Nanobody design against bacterial CutA

The starting design is a 114-residue nanobody (VHH) that has no reliably modelled way of sitting on its target, the bacterial divalent-cation tolerance protein CutA. All structures and effects on binding here are computed estimates, untested by experiment.

Target sequence: MILVATTTPDRATADAIAAALVEQRLAACVQISGPITSVYRWEGAVETGQEWLCTAKTTAERWLEVERLVTELHPYETPELIATPITHASPVYAEWLREQVAESAGRSR

Starting design: QVQLVESGGGLVQVGGSLRLSCVVSGSVSNMLIMGWYRQAPGKRREMVADIYAKGLTFYAGSVKGRFTISRDNAKKTSYLQMNNVKPEDTGVYYCRLISDSDYWGQGTQVTVSS

Predicted structure:
Amino acid sequence: MILVATTTPDRATADAIAAALVEQRLAACVQISGPITSVYRWEGAVETGQEWLCTAKTTAERWLEVERLVTELHPYETPELIATPITHASPVYAEWLREQVAESAGRSR
Amino acid sequence: QVQLVESGGGLVQVGGSLRLSCVVSGSVSNMLIMGWYRQAPGKRREMVADIYAKGLTFYAGSVKGRFTISRDNAKKTSYLQMNNVKPEDTGVYYCRLISDSDYWGQGTQVTVSS
């Protein structure tokens, strides 16, 4: 299981990513946090900006599909889109998570 | 004020083709996802197809290979090309737009007859 993080420049984009990931069964749930302050270097300058953080819970098997969907909706050419392993989860939650993203649903590309 | 207007519905014979259109009027900042949903009598509304701003598409398994979603961003329009239609495709077809908010059209009836 993995936690996927991405940051967006506006709340509407975060909302769209979160809804799309859950509706397409690519994530079991997504939390939206924000506004957050981001500090980063871009084109030689240190910038400070307001962003929204999406944290999606899913399986490693879904990573490539999550990446494709987020990249389609994200306005940046180089968006923050990273995954970290979930090393521990309660058995009940882990079972629920896997059920939400199971490929037995009748959706396809 | 944002409005979604579906057109192109009607009666079609089994195995035939029909093209639905959805025009978005009003000012929207981002047309992130355009979609088509359908509802048969006594059943829940179900997703048929989605198309994302950069062209990624998703289809319900029941329509894959028969239906094609497309969009024309300049005309603020999405299309659903329905080929080889089946009786199960009968229902009210709704267009959806995800932008600053979640918008729905009023629906257009598609009836597949033998």

Residues are numbered sequentially along each chain, not by an antibody scheme. Each variant makes one change to the incumbent, the best design so far.

Y59L changes a CDR2 tyrosine whose contacts are unknown, since the starting pose is uncertain. Grafting it onto the starting design leaves the predicted grip about the same. The pose stays unresolved, so no structural reason can be given, and Y59 is kept.

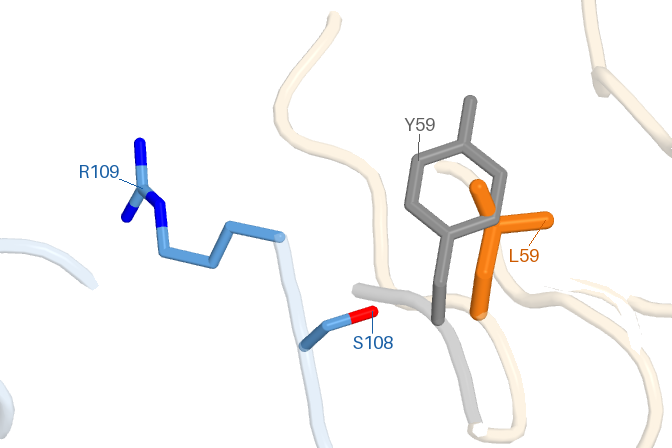
Y59L beside target S108 and R109, with the old side chain gray, the new one orange and target residues blue, as in all close-ups. Throughout, dashed lines are the polar contacts of just the one model drawn; a bond that most other predictions lack is treated as absent in the text.

T57L replaces a CDR2 threonine, also without assignable contacts. Relative to the incumbent, it makes a better predicted binder and is carried forward. A pose now emerges, with L57 grazing target R109. Leucine may offer more nonpolar surface to the arginine's aliphatic stem, but so faint a contact hardly explains the gain.

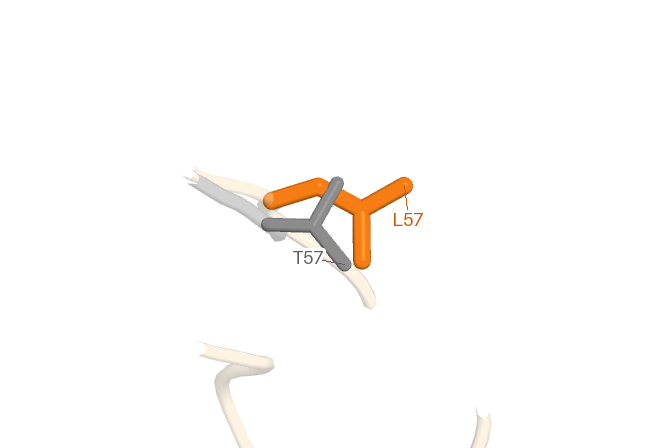
T57L, with no target residue near enough to draw.

L56M alters a CDR2 leucine that rests against target R68, L69 and E72 and hydrogen-bonds to E72 through its backbone. It seems to leave predicted affinity intact, and L56 stays. Methionine keeps these contacts, probably because its flexible chain can fill the same space, and binder Y52 additionally reaches target A20.

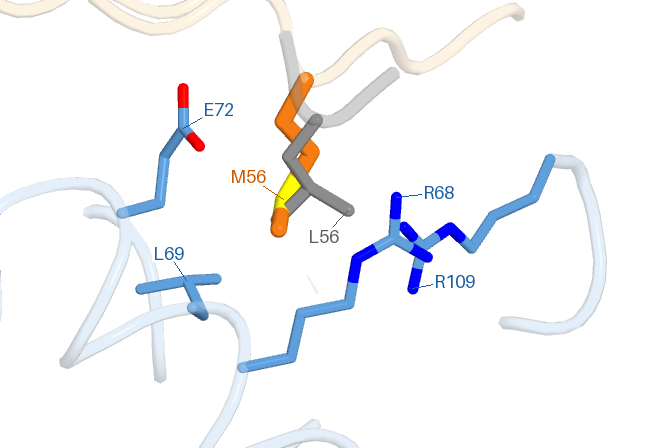
L56M with target R68, L69, E72 and R109.

L32I changes a CDR1 leucine that brushes target A16 and L73. The prediction flags a large affinity loss, so L32 stays. The variant has no dependable pose. Isoleucine branches closer to the backbone and might disturb the loop, though the light original contacts do not account for such a drop.

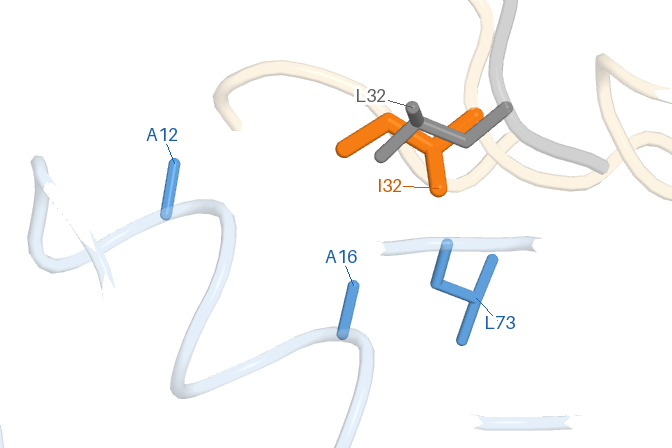
L32I with target A12, A16 and L73.

L56I returns to the leucine lying against target R68, L69 and E72. With it installed, the binder is expected to prove far inferior, and it is dropped. The pose becomes uncertain. Since methionine is tolerated, the likely trouble is beta-branching, which crowds a backbone that bonds to E72.

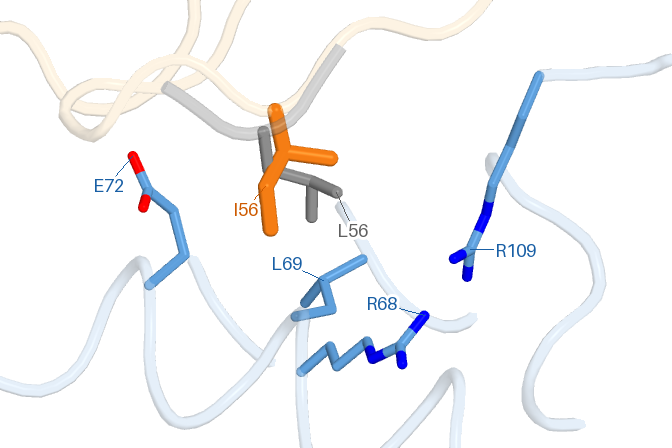
L56I with target R68, L69, E72 and R109.

Y52S removes a CDR2 ring that lies across target L69, E72 and L73. Once it is introduced, the modelled interaction weakens sharply, so Y52 remains. No reliable pose survives, presumably because serine is too small and polar to cover the target's leucines.

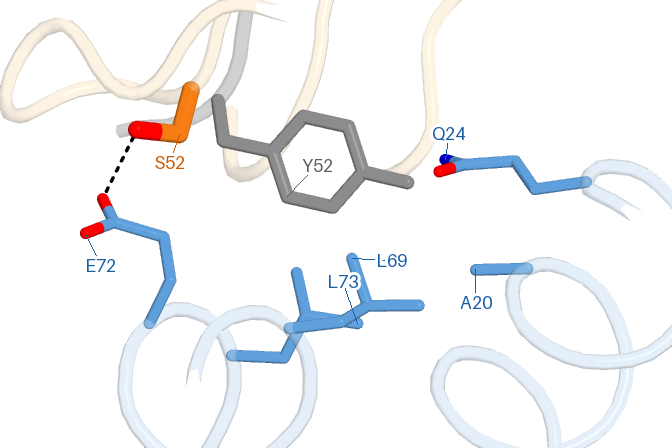
Y52S with target A20, Q24, L69, E72 and L73.

G55Y puts a ring on a CDR2 glycine whose backbone hydrogen-bonds to target E72. Grafting it onto the incumbent greatly loosens the predicted grip, and it is set aside. The binder loses its defined placement. The turn may need backbone angles that favor glycine, or may lack room for a large side chain.

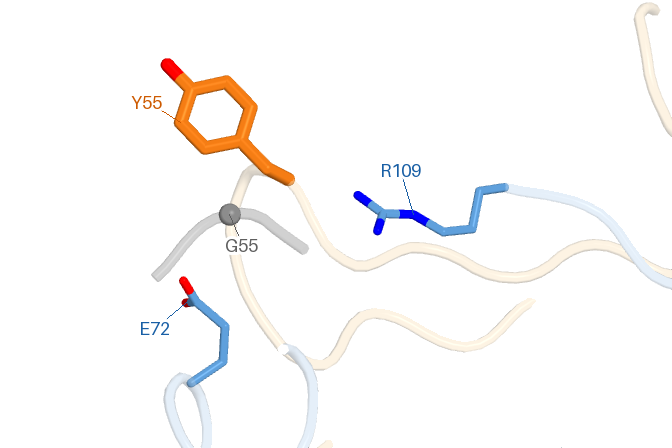
G55Y with target E72 and R109.

G55R places a positive charge on that same glycine, the backbone partner of target E72. Relative to the incumbent, it makes a much poorer predicted binder, and G55 stays. Again the pose is unresolved. The chance of pairing with the glutamate evidently does not compensate, which suggests that shape matters more here than charge.

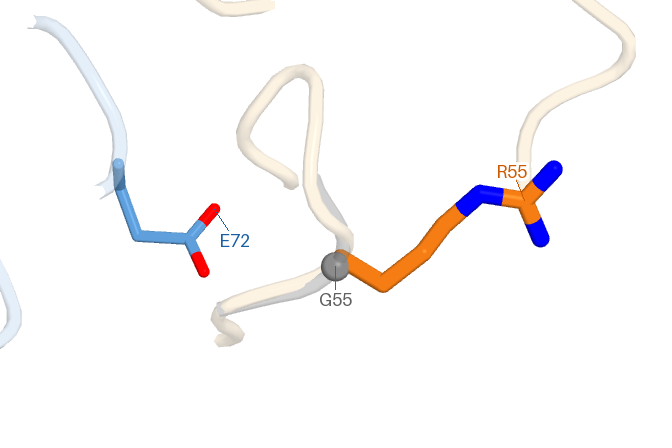
G55R with target E72.

N30R lengthens a CDR1 asparagine that has no persistent contact with the target. It seems to enhance predicted affinity and joins T57L in the incumbent. R30 hydrogen-bonds to the backbone of target L73. Arginine's reach probably helps, as carbonyls at the end of a helix are often free to accept such bonds.

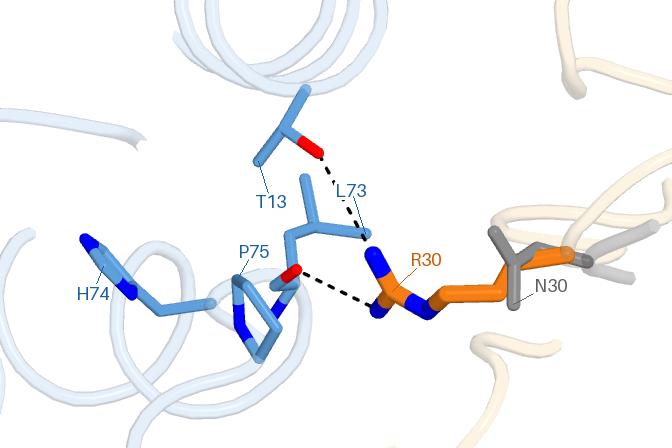
N30R with target T13, L73, H74 and P75.

S99D adds a negative charge to a CDR3 serine that skims target A12. The prediction flags little or no effect on affinity, and S99 is kept. D99 finds no steady partner. Binder L32 settles against target L73 while binder R30 loses its bond to that residue's backbone, shifts that may offset each other.

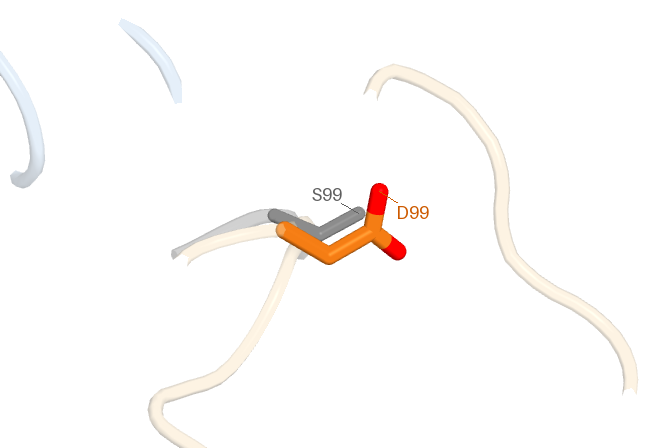
S99D, with no target residue near enough to draw.

D100F replaces a CDR3 aspartate in marginal contact with target A12. With it installed, the binder is predicted to be far inferior, so D100 stays. The pose is no longer dependable. The aspartate may support the loop's shape, or the ring may be too bulky; the contacts alone do not explain the loss.

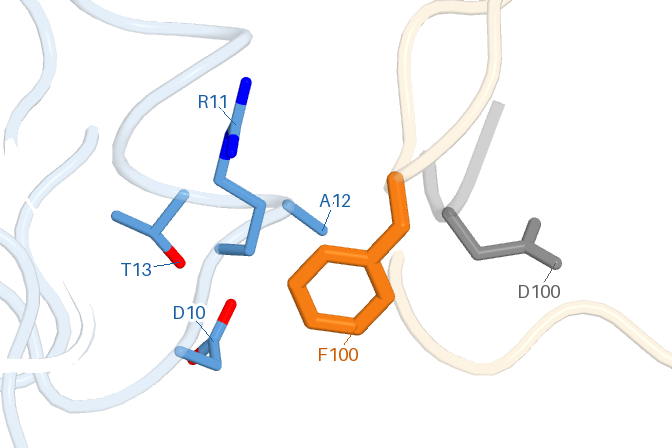
D100F laid onto the earlier design's pose, with target D10, R11, A12 and T13.

L56F tries an aromatic in place of the leucine against target R68, L69 and E72. Once it is introduced, the computed interaction weakens greatly, and L56 is retained. No clear pose remains. Taken with methionine and isoleucine, this suggests a snug site that accommodates neither a rigid ring nor a branch near the backbone.

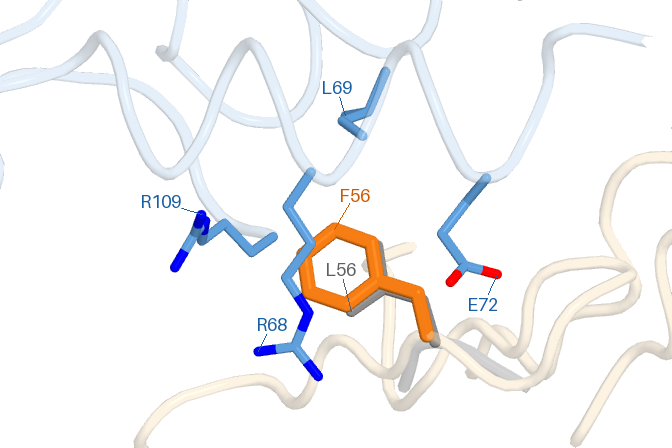
L56F with target R68, L69, E72 and R109.

A53R extends a CDR2 alanine that just reaches target E72. Grafting it onto the incumbent leaves the predicted grip essentially unchanged, and it is not adopted. R53 hydrogen-bonds to the backbone of target H74, while binder K54 loses its own bond there. Binder R30 trades its bond to target L73 for a salt bridge with target D10. The polar contacts appear to be reshuffled without net benefit.

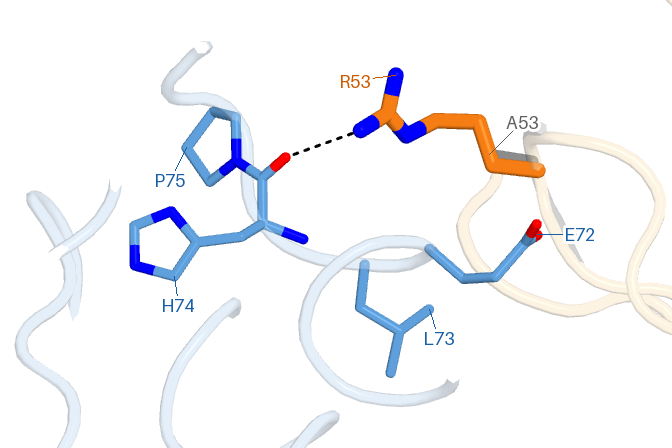
A53R with target E72, L73, H74 and P75.

Y52Q substitutes a mid-sized polar residue for the tyrosine covering target L69, E72 and L73. It seems to diminish predicted affinity severely, and Y52 stays. As with serine, the pose dissolves. Extra length and hydrogen-bonding capacity apparently cannot replace the ring's broad face.

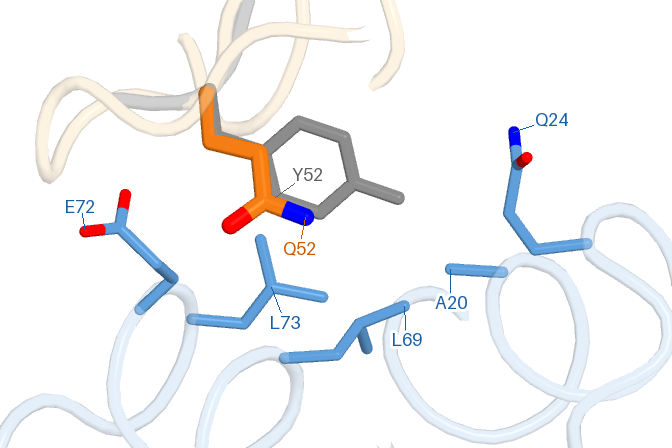
Y52Q laid onto the earlier design's pose, with target A20, Q24, L69, E72 and L73.

A53I puts a branched hydrophobe at the alanine lightly touching target E72. The prediction flags a large affinity gain, and the change enters the incumbent. I53 still only grazes E72, and binder F58 loses contact with target L69, so the contacts do not explain the result. Isoleucine may brace CDR2 in a way that small alanine and flexible arginine cannot.

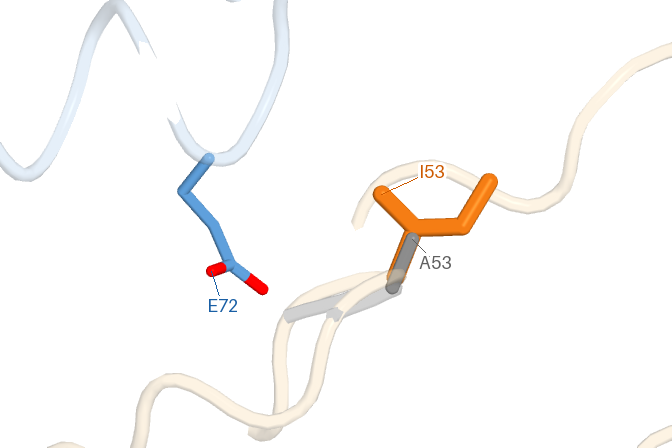
A53I with target E72.

I98M changes a CDR3 isoleucine seated against target A16. With it installed, the binder is expected to prove superior, and it is carried forward. M98 meets the same alanine, while binder Y59 loses a backbone-to-backbone hydrogen bond with target S108. Methionine may mold better to the helix surface, although no new contact shows this.

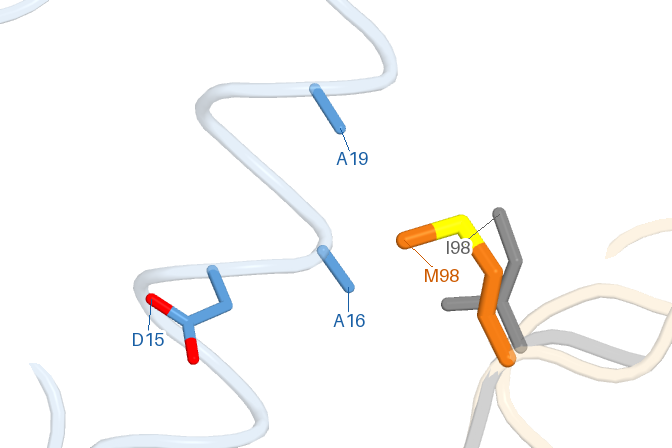
I98M with target D15, A16 and A19.

The best design overall combines T57L, N30R, A53I and I98M. It is predicted to bind far better than the start and has a confidently modelled interface.

Final design: QVQLVESGGGLVQVGGSLRLSCVVSGSVSRMLIMGWYRQAPGKRREMVADIYIKGLLFYAGSVKGRFTISRDNAKKTSYLQMNNVKPEDTGVYYCRLMSDSDYWGQGTQVTVSS

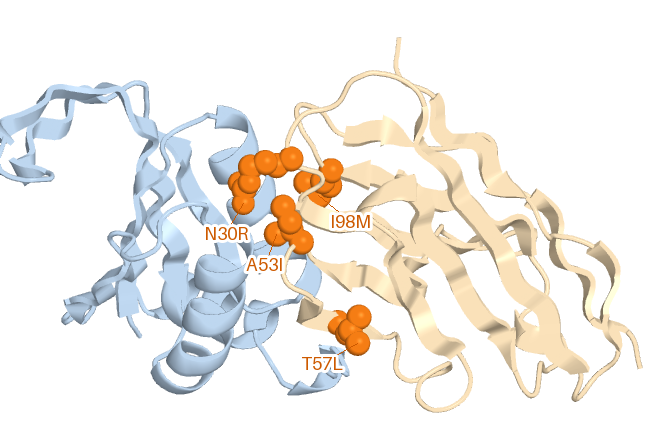
The final complex, with the target pale blue, the binder pale orange and side chains that differ from the start as orange spheres.

The predictions favor a binder that spans two target helices, one bearing A16, A20, E23 and Q24, the other R68 to L73. CDR2 is central. Binder Y52 needs its ring, which covers target A20, L69, E72 and L73. Binder K54, G55 and L56 all offer backbone hydrogen bonds to target E72, with glycine preferred at 55 and leucine or methionine at 56. Isoleucine is favored at binder position 53 and leucine at 57, despite little direct contact at 53 and only an edge contact with target R109 at 57.

Around this core, binder L32 and M98 supply nonpolar cover for target A16, and binder I33 does so for target L73. Long hydrogen-bond donors suit the helix end: binder R30 bonds to target T13 and the L73 backbone, and binder K54 to the backbones of target T71 and H74. Binder D50 bonds to target Q24 and binder R96 forms a salt bridge with target E23, though these positions, like 33 and 54, are not varied here.

On the binder, the predictions argue against smaller polar residues at 52, large side chains at 55, isoleucine at 32 or 56, and phenylalanine at 56 or 100. Keeping a residue hydrophobic is not enough when its shape changes, and a new polar contact may add nothing if it displaces another.